# Reading a Nanobody Interface on a Phage Coil Protein

One tyrosine stands out on this target site. Around it lie small polar residues, greasy aliphatic ones and a pair of lysines, and it is the only aromatic ring among them. It offers a binder a broad, flat surface with a polar edge.

The target is a coil-containing protein from an unclassified member of the Caudoviricetes, the tailed phages. The binder is a nanobody, numbered here straight along the chain. The structures are computed, and so is every effect on binding, judged from how a structure prediction model scores the interface; nothing here is measured.

Target sequence: MNVAEIINKVEMLEDGMKRTSNAITLGLVAGSPQHVIDGLLNDYKRYSAEYYRFMQTKVEIDNGLREVIQITWDGSFYRDVIQNRGTGEYHVSYTNNIKWAKVFTDEKELQTAIEHVKKENYEYKLLKKR

Starting binder sequence: QVQLQESGGGLVQPGGSLRLSCAASGSPIKLHAVGWYRQAPGKQREPVAISALFGDLFYAEPVKGRFTISRDNAQNKVYLQMNSLKPEDTAVYYCWLLNLLLSSESWGQGTQVTVSS

Computed backbone of the complex, before any changes:
Amino acid sequence: MNVAEIINKVEMLEDGMKRTSNAITLGLVAGSPQHVIDGLLNDYKRYSAEYYRFMQTKVEIDNGLREVIQITWDGSFYRDVIQNRGTGEYHVSYTNNIKWAKVFTDEKELQTAIEHVKKENYEYKLLKKR
Amino acid sequence: QVQLQESGGGLVQPGGSLRLSCAASGSPIKLHAVGWYRQAPGKQREPVAISALFGDLFYAEPVKGRFTISRDNAQNKVYLQMNSLKPEDTAVYYCWLLNLLLSSESWGQGTQVTVSS
């Protein structure tokens, strides 16, 4: 499981906990049967248990290098580098969706990606991704 | 164990306002759903307003637009601002807390609110 997948999983679990907590509260106010409330409490507990299991990994990611490269003129993000097999030349693939941006956790990999962007004559900035 | 202590109840004329407070001890309220229930004479205890664990607010239909629940996580307190009070709001009001992980409820002793001319 890569860094982006871990972050997405933790966010999904946080959303599940919020949705089930809200459903419990709505059910209580609306007078829902106890067995419905109990089922929602069980769902909340399952989300919470799995969230705890991933918490250590996310703390390690948040404390380390976690940056994306943004191109300053159009706001697009570095995604990947592709090699043309006929010429051997590299070019960068960009995305407008930050969720698909490459999240760099290794300094050497980040510097290599920066060199590819520079070869394409783009100006860039680094953004910390939470 | 969480202990809850209400204050702020009393006698008020129709159209008046009251602010109920609930002091919690034994656990931070930020970890829980918290709210207010009420019980009128001869009736079952009913929910009034609940602040969900992650901050969304839910109100019983008869009090929407008139009552506002809030919490102060730093002072460990829950509040109920009651405006435009009606005689049918007369009840004992209870502070309530739900620990979702333990499926356990905690209740205060209650504070009387009486709305009468």

The tyrosine is target Tyr44. In the starting model, three binder leucines rest against it: Leu53 from the second binding loop (CDR2), and Leu100 and Leu101 from the third (CDR3). The rest of CDR2 covers a neighboring helical stretch. Ile50 sits on target Thr25, Leu28 and Val29, Phe54 on Met17, Lys18 and Ser21, and Phe58 on Asn22, Thr25 and Leu26. Asp56 hydrogen-bonds to Asn22. In CDR3, Trp96 covers Leu28 and Ser103 hydrogen-bonds to Lys45. This starting binder is the first lead.

## Leu53 to Ala with Phe54 to Gly

The Leu53 to Ala, Phe54 to Gly variant will, by prediction, lose affinity for the target. Leu53 starts with a backbone hydrogen bond to target Ser21 and a contact with Tyr44; Ala53 only grazes Ser21. Gly54 makes a backbone hydrogen bond to Ser21, but the phenylalanine's contacts with Met17 and Lys18 vanish. Ile50 also loses Leu28, and Leu100 loses Leu41. Lost nonpolar surface is a likely reason, though the pair can't be separated here. The starting binder stays the current lead.

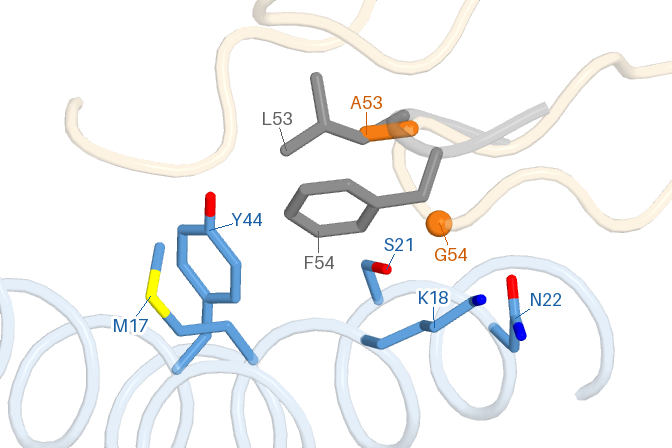
Close-up of Leu53 to Ala and Phe54 to Gly, with the old side chains in gray, the new ones in orange and target residues Met17, Lys18, Ser21, Asn22 and Tyr44 in blue. In every panel, a dashed line is a polar contact in that particular model; the text follows the consensus of the predictions, so the two can differ.

## Leu53 to Ala

With Leu53 to Ala alone, the binder is expected to bind more tightly. Ala53 keeps the backbone hydrogen bond to target Ser21 and gives up the side-chain contact with Tyr44. The contacts don't explain a gain, since one is lost and none is added. They do show that the leucine side chain isn't needed for the Ser21 bond. This design becomes the current lead.

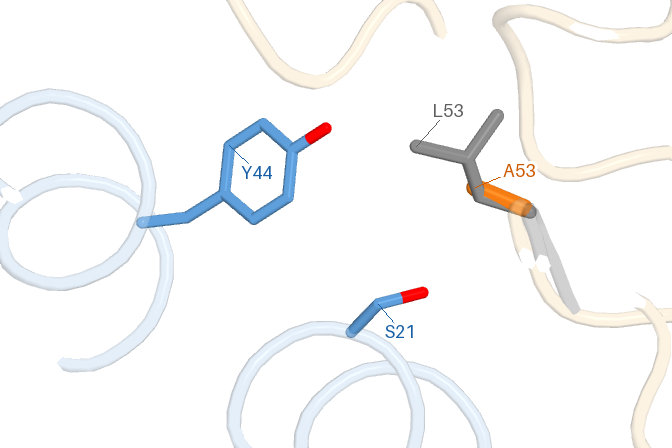
Close-up of Leu53 to Ala beside target residues Ser21 and Tyr44.

## Asp56 to Pro

Here's what Asp56 to Pro is predicted to do to this binder: it lowers affinity by a large margin. Asp56, in CDR2, hydrogen-bonds to target Asn22 and rests against it. With Pro56 the model no longer places the binder with confidence, so its new contacts can't be read. Proline's side chain has no polar group to replace the aspartate's, and its ring stiffens the backbone; either could contribute. The current lead is unchanged.

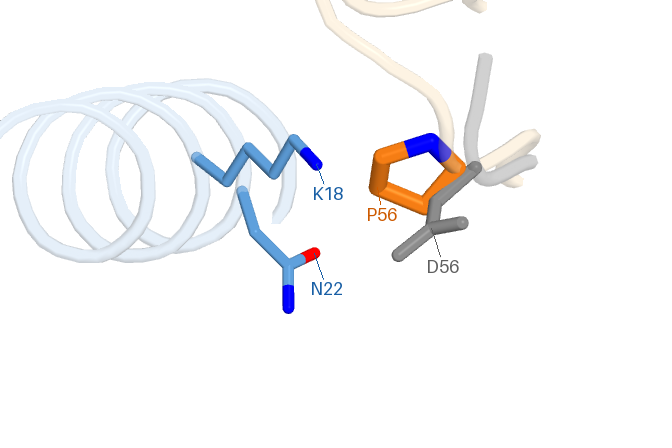
Close-up of Asp56 to Pro near target residues Lys18 and Asn22.

## Phe54 to Leu, Asp56 to Lys, Tyr59 to Phe and Leu98 to Tyr

The variant with Phe54 to Leu, Asp56 to Lys, Tyr59 to Phe and Leu98 to Tyr will, the model suggests, lose much of its affinity for the target. Leu54 still reaches Met17 and Lys18 but not Ser21. Lys56 touches Asn22 without the hydrogen bond. Residue 59 goes from a faint contact with Val29 to none, while Tyr98 gains a firmer hold on Leu28. Elsewhere, Ile50 loses Leu28 and Phe58 loses Asn22. Reversing the charge at position 56 may hurt, but four substitutions share this result. The lead stays put.

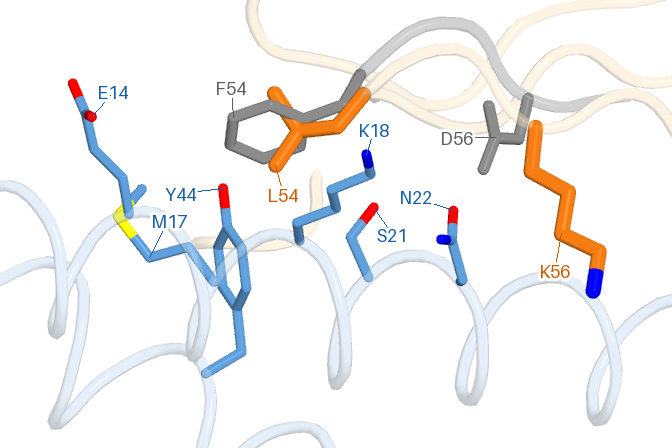
Close-up of Phe54 to Leu and Asp56 to Lys, with target residues Glu14, Met17, Lys18, Ser21, Asn22 and Tyr44.

## Phe54 to Asn with Asp56 to Tyr

With Phe54 to Asn and Asp56 to Tyr, the binder is expected to bind far less tightly. In the lead, Phe54 covers target Met17, Lys18 and Ser21, while Asp56 holds Asn22. The model finds no dependable placement for the new pair. Asparagine is smaller and more polar than phenylalanine, and tyrosine lacks aspartate's charge, so both positions change character at once. Neither can be blamed alone, and the lead stands.

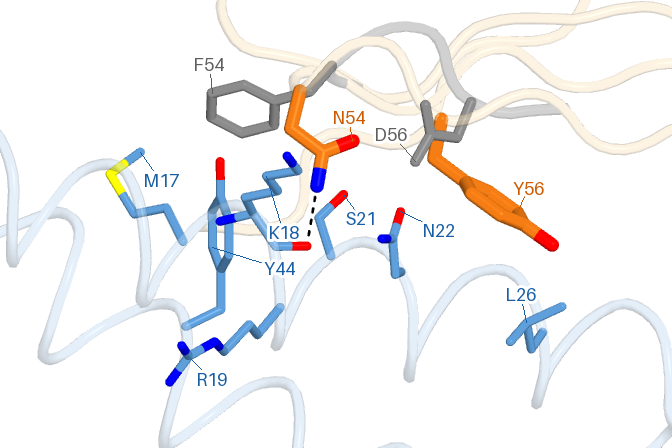
Close-up of Phe54 to Asn and Asp56 to Tyr, with target residues Met17, Lys18, Arg19, Ser21, Asn22, Leu26 and Tyr44.

## Ala52 to Gly with Leu101 to Phe

Here's what Ala52 to Gly with Leu101 to Phe does to this binder in the computed ranking: it lowers affinity sharply. Ala52, in CDR2, rests on target Thr25; Gly52 has no lasting contact. In CDR3, Phe101 trades Tyr44 for Ser48. Phe54 picks up Tyr44 and Ser103 picks up Leu41, yet Ile50 loses both Leu28 and Val29, and Ala53 loses its bond to Ser21. The larger ring at position 101 may shift the binder, though the glycine could matter too. The lead doesn't change.

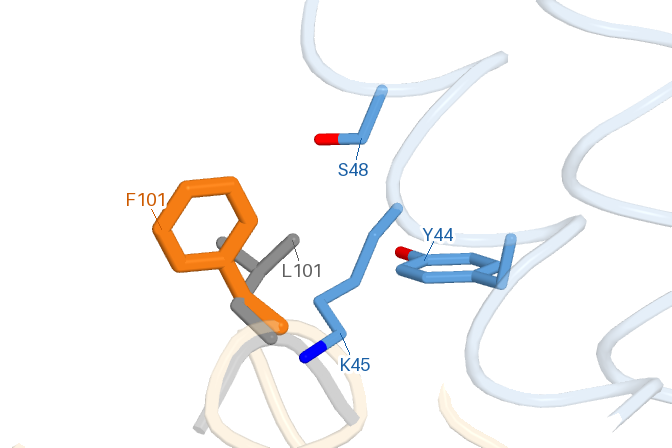
Close-up of Leu101 to Phe, with target residues Tyr44, Lys45 and Ser48.

## Phe58 to Tyr with Leu98 to Phe

The Phe58 to Tyr, Leu98 to Phe variant will, by prediction, lose affinity for the target. Phe58, at the far end of CDR2, covers target Asn22, Thr25 and Leu26; Tyr58 touches Val29 instead. In CDR3, Phe98 firms up faint contacts with Leu28 and Leu41, while Ile50 loses Leu28. The extra hydroxyl on Tyr58 may suit this mostly nonpolar pocket poorly, but the two effects aren't separated. The lead is kept.

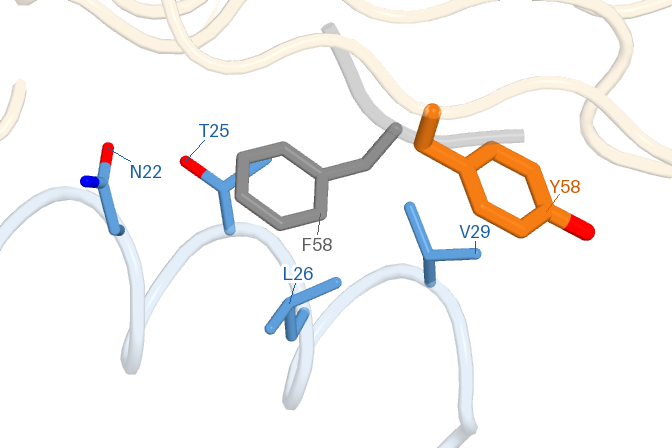
Close-up of Phe58 to Tyr, with target residues Asn22, Thr25, Leu26 and Val29.

## Ala53 to Ser, Phe58 to Gln, Leu100 to Ile and Ser103 to Gly

With Ala53 to Ser, Phe58 to Gln, Leu100 to Ile and Ser103 to Gly, the binder is expected to bind much less tightly. In the lead, these positions supply the bond to Ser21, the cover over Asn22, Thr25 and Leu26, the contacts with Ile24, Leu41 and Tyr44, and the bond to Lys45. After the change, the model can't settle on a pose. Gln58 swaps an aromatic ring for a polar chain and Gly103 removes a hydroxyl, but the blame can't be divided. The lead remains.

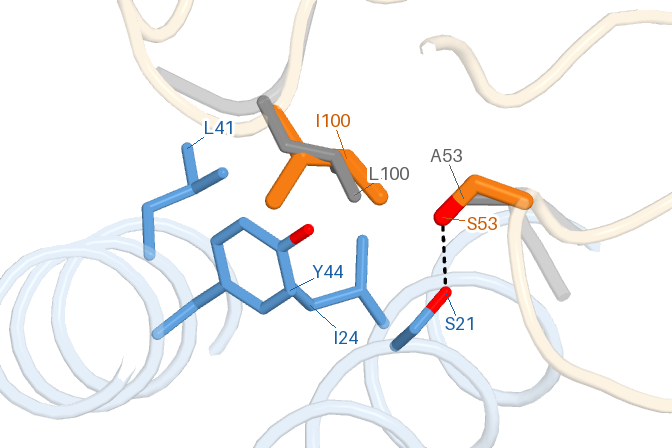
Close-up of Leu100 to Ile and Ala53 to Ser, with target residues Ser21, Ile24, Leu41 and Tyr44.

## Ala53 to Gly

Here's what Ala53 to Gly is predicted to do to this binder: it lowers affinity. The backbone hydrogen bond to target Ser21 survives, but Ile50, in the same loop, loses Leu28. Glycine makes a backbone more flexible, which may loosen the loop. The same lead carries on.

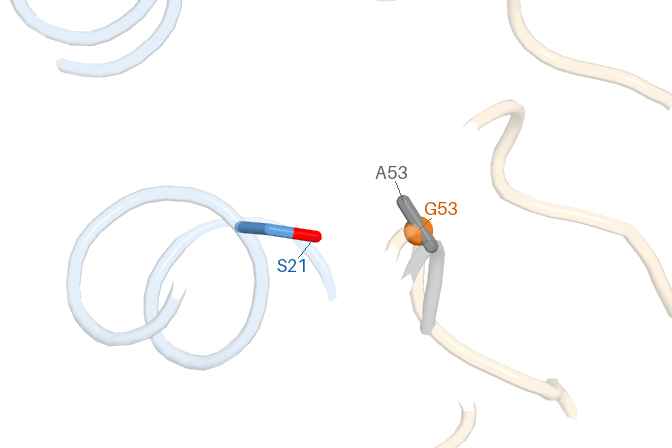
Close-up of Ala53 to Gly beside target residue Ser21.

## Ala52 to Ser

The Ala52 to Ser variant will, as modelled, keep about the same affinity as the current lead. Ser52 stays on target Thr25 and adds a hydrogen bond to Asn22. That bond may be offset by the cost of stripping water from the hydroxyl. With no predicted gain, Ala52 stays in the lead.

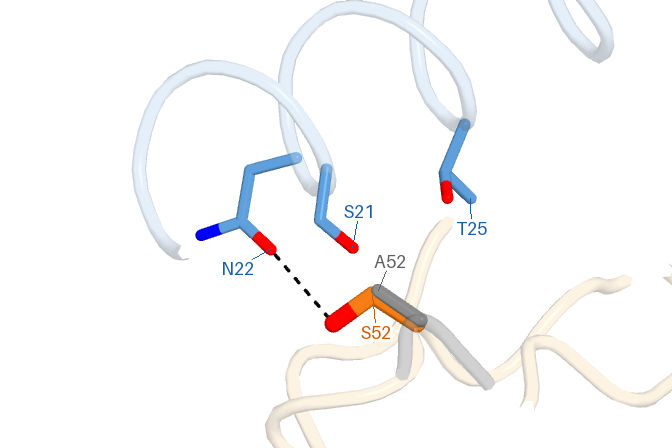
Close-up of Ala52 to Ser, with target residues Ser21, Asn22 and Thr25.

## Ile50 to Tyr

With Ile50 to Tyr, the binder is expected to bind far less tightly. Ile50 opens CDR2 and sits on target Thr25, Leu28 and Val29. Once it is tyrosine, the model has no reliable pose to offer. A bulky ring with a polar hydroxyl probably doesn't fit where a compact aliphatic chain did. The lead keeps Ile50.

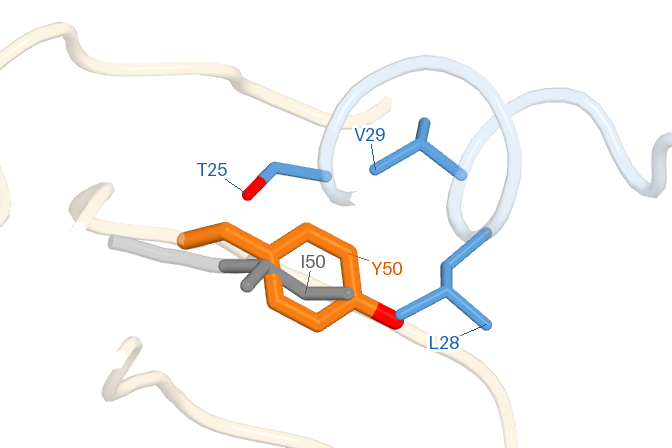
Close-up of Ile50 to Tyr, with target residues Thr25, Leu28 and Val29.

## Tyr59 to Leu with Leu101 to Ile

Here's what Tyr59 to Leu with Leu101 to Ile does to this binder, according to the prediction: it raises affinity. Residue 59 only skims target Val29 before and after, and residue 101 stays against Tyr44. The listed contacts are the same, so they don't explain the gain or show which substitution matters. Both are carried forward in the new lead.

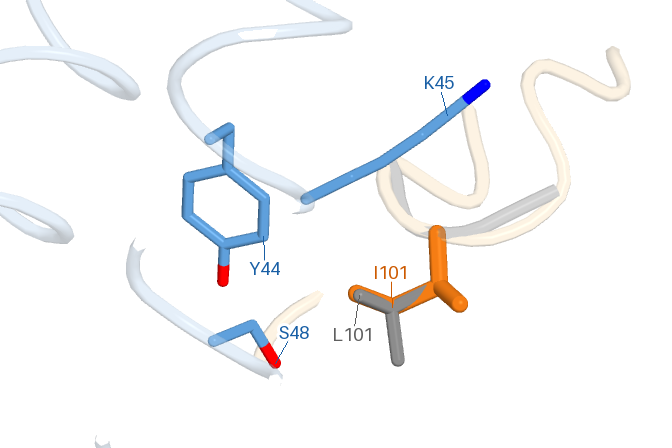
Close-up of Leu101 to Ile, with target residues Tyr44, Lys45 and Ser48.

## Phe54 to Gly

The Phe54 to Gly variant will, by prediction, lose a great deal of affinity for the target. Phe54 covers Met17, Lys18 and Ser21, and Gly54 merely grazes Ser21. With no side chain, glycine can't replace the contacts of the ring. The lead retains Phe54.

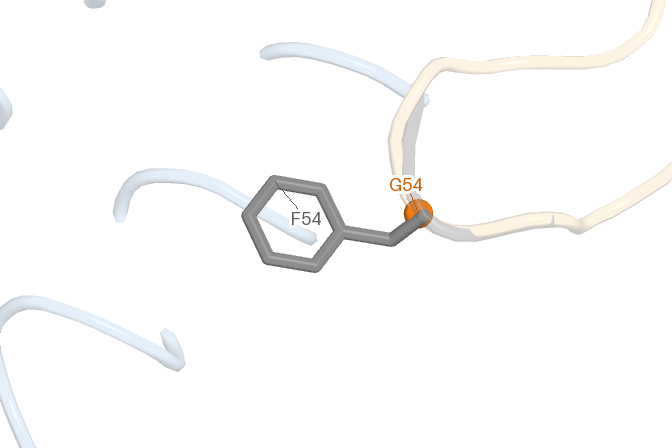
Close-up of Phe54 to Gly, with the old binder laid onto the new pose and no target residue close enough to be drawn.

## Asp56 to Asn

With Asp56 to Asn, the binder is expected to bind less tightly. Asn56 still rests against target Asn22, but the hydrogen bond is gone from the model. Asparagine is close to aspartate in size but carries no charge, so shape alone doesn't seem to be enough here. The lead keeps Asp56.

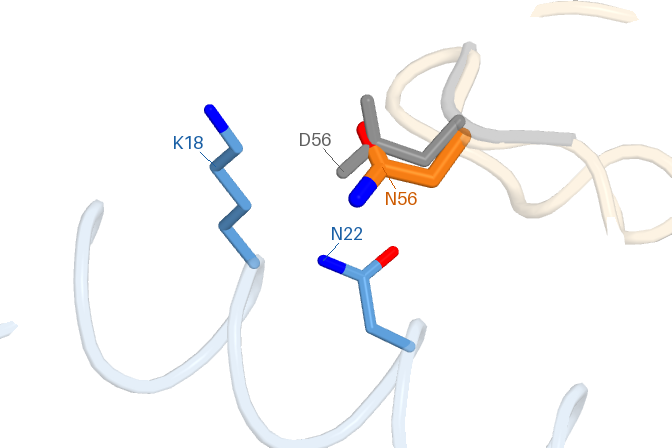
Close-up of Asp56 to Asn, with target residues Lys18 and Asn22.

## Leu31 to Asp, Ser51 to Tyr, Phe54 to Gly and Leu57 to Pro

Here's what Leu31 to Asp, Ser51 to Tyr, Phe54 to Gly and Leu57 to Pro do to this binder in the computed ranking: together they raise affinity. Leu31, in the first loop (CDR1), brushes target Tyr44 and Tyr52; Asp31 has no steady contact. Tyr51 lightly meets Thr25, Gly54 only skims Lys18, and residue 57 touches nothing either way. Meanwhile Asp56 adds a backbone hydrogen bond to Asn22, and Phe58 reaches Val29. Those new contacts may help offset the lost ring. Phe54 to Gly alone is predicted to be costly in the same lead, so the gain depends on its companions, though which ones is unclear. This design becomes the lead.

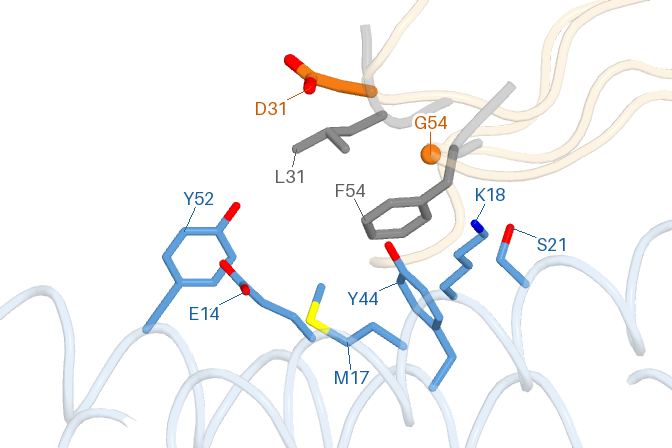
Close-up of Phe54 to Gly and Leu31 to Asp, with target residues Glu14, Met17, Lys18, Ser21, Tyr44 and Tyr52.

## The best design overall

This four-substitution design is the overall best, predicted to bind far better than the starting binder. It also carries Leu53 to Ala, Tyr59 to Leu and Leu101 to Ile.

Final binder sequence: QVQLQESGGGLVQPGGSLRLSCAASGSPIKDHAVGWYRQAPGKQREPVAIYAAGGDPFLAEPVKGRFTISRDNAQNKVYLQMNSLKPEDTAVYYCWLLNLILSSESWGQGTQVTVSS

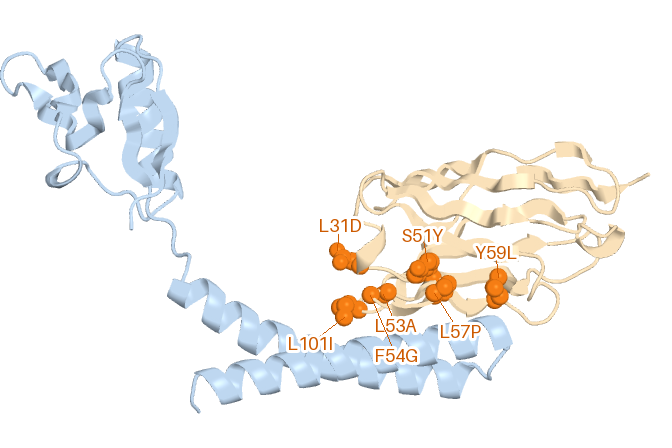
The whole final complex, with the target in pale blue, the binder in pale orange and the side chains that differ from the start as orange spheres.

## What this target wants from a binder

The predictions favor a compact, nonpolar center. Ile50 covers target Thr25, Leu28 and Val29, and tyrosine there is strongly disfavored. Position 52 wants something small: alanine and serine score alike, while glycine appears only in a poor pair.

At position 53, alanine is favored over both leucine and glycine. Its backbone bonds to Ser21, so the side chain can stay small.

Position 56 wants aspartate, facing Asn22. Asparagine alone is predicted to weaken binding and proline to weaken it greatly; lysine and tyrosine appear only in poor combinations.

Position 58 favors phenylalanine over Asn22, Thr25, Leu26 and Val29. Tyrosine and glutamine both fall short, but always with other substitutions present.

Position 54 depends on context. Removing its ring alone is costly, yet glycine belongs to the best design when residues 31, 51 and 57 change with it. Treat those four as a set.

In CDR3, keep Trp96 on Leu28, Leu100 by Tyr44 and its aliphatic neighbors, and Ser103 bonded to Lys45. Trp96 is never varied, and the other two change only within one poor combination, so this advice rests mainly on their contacts. At position 101, an aliphatic side chain against Tyr44 looks safer than phenylalanine, though neither replacement is tested alone.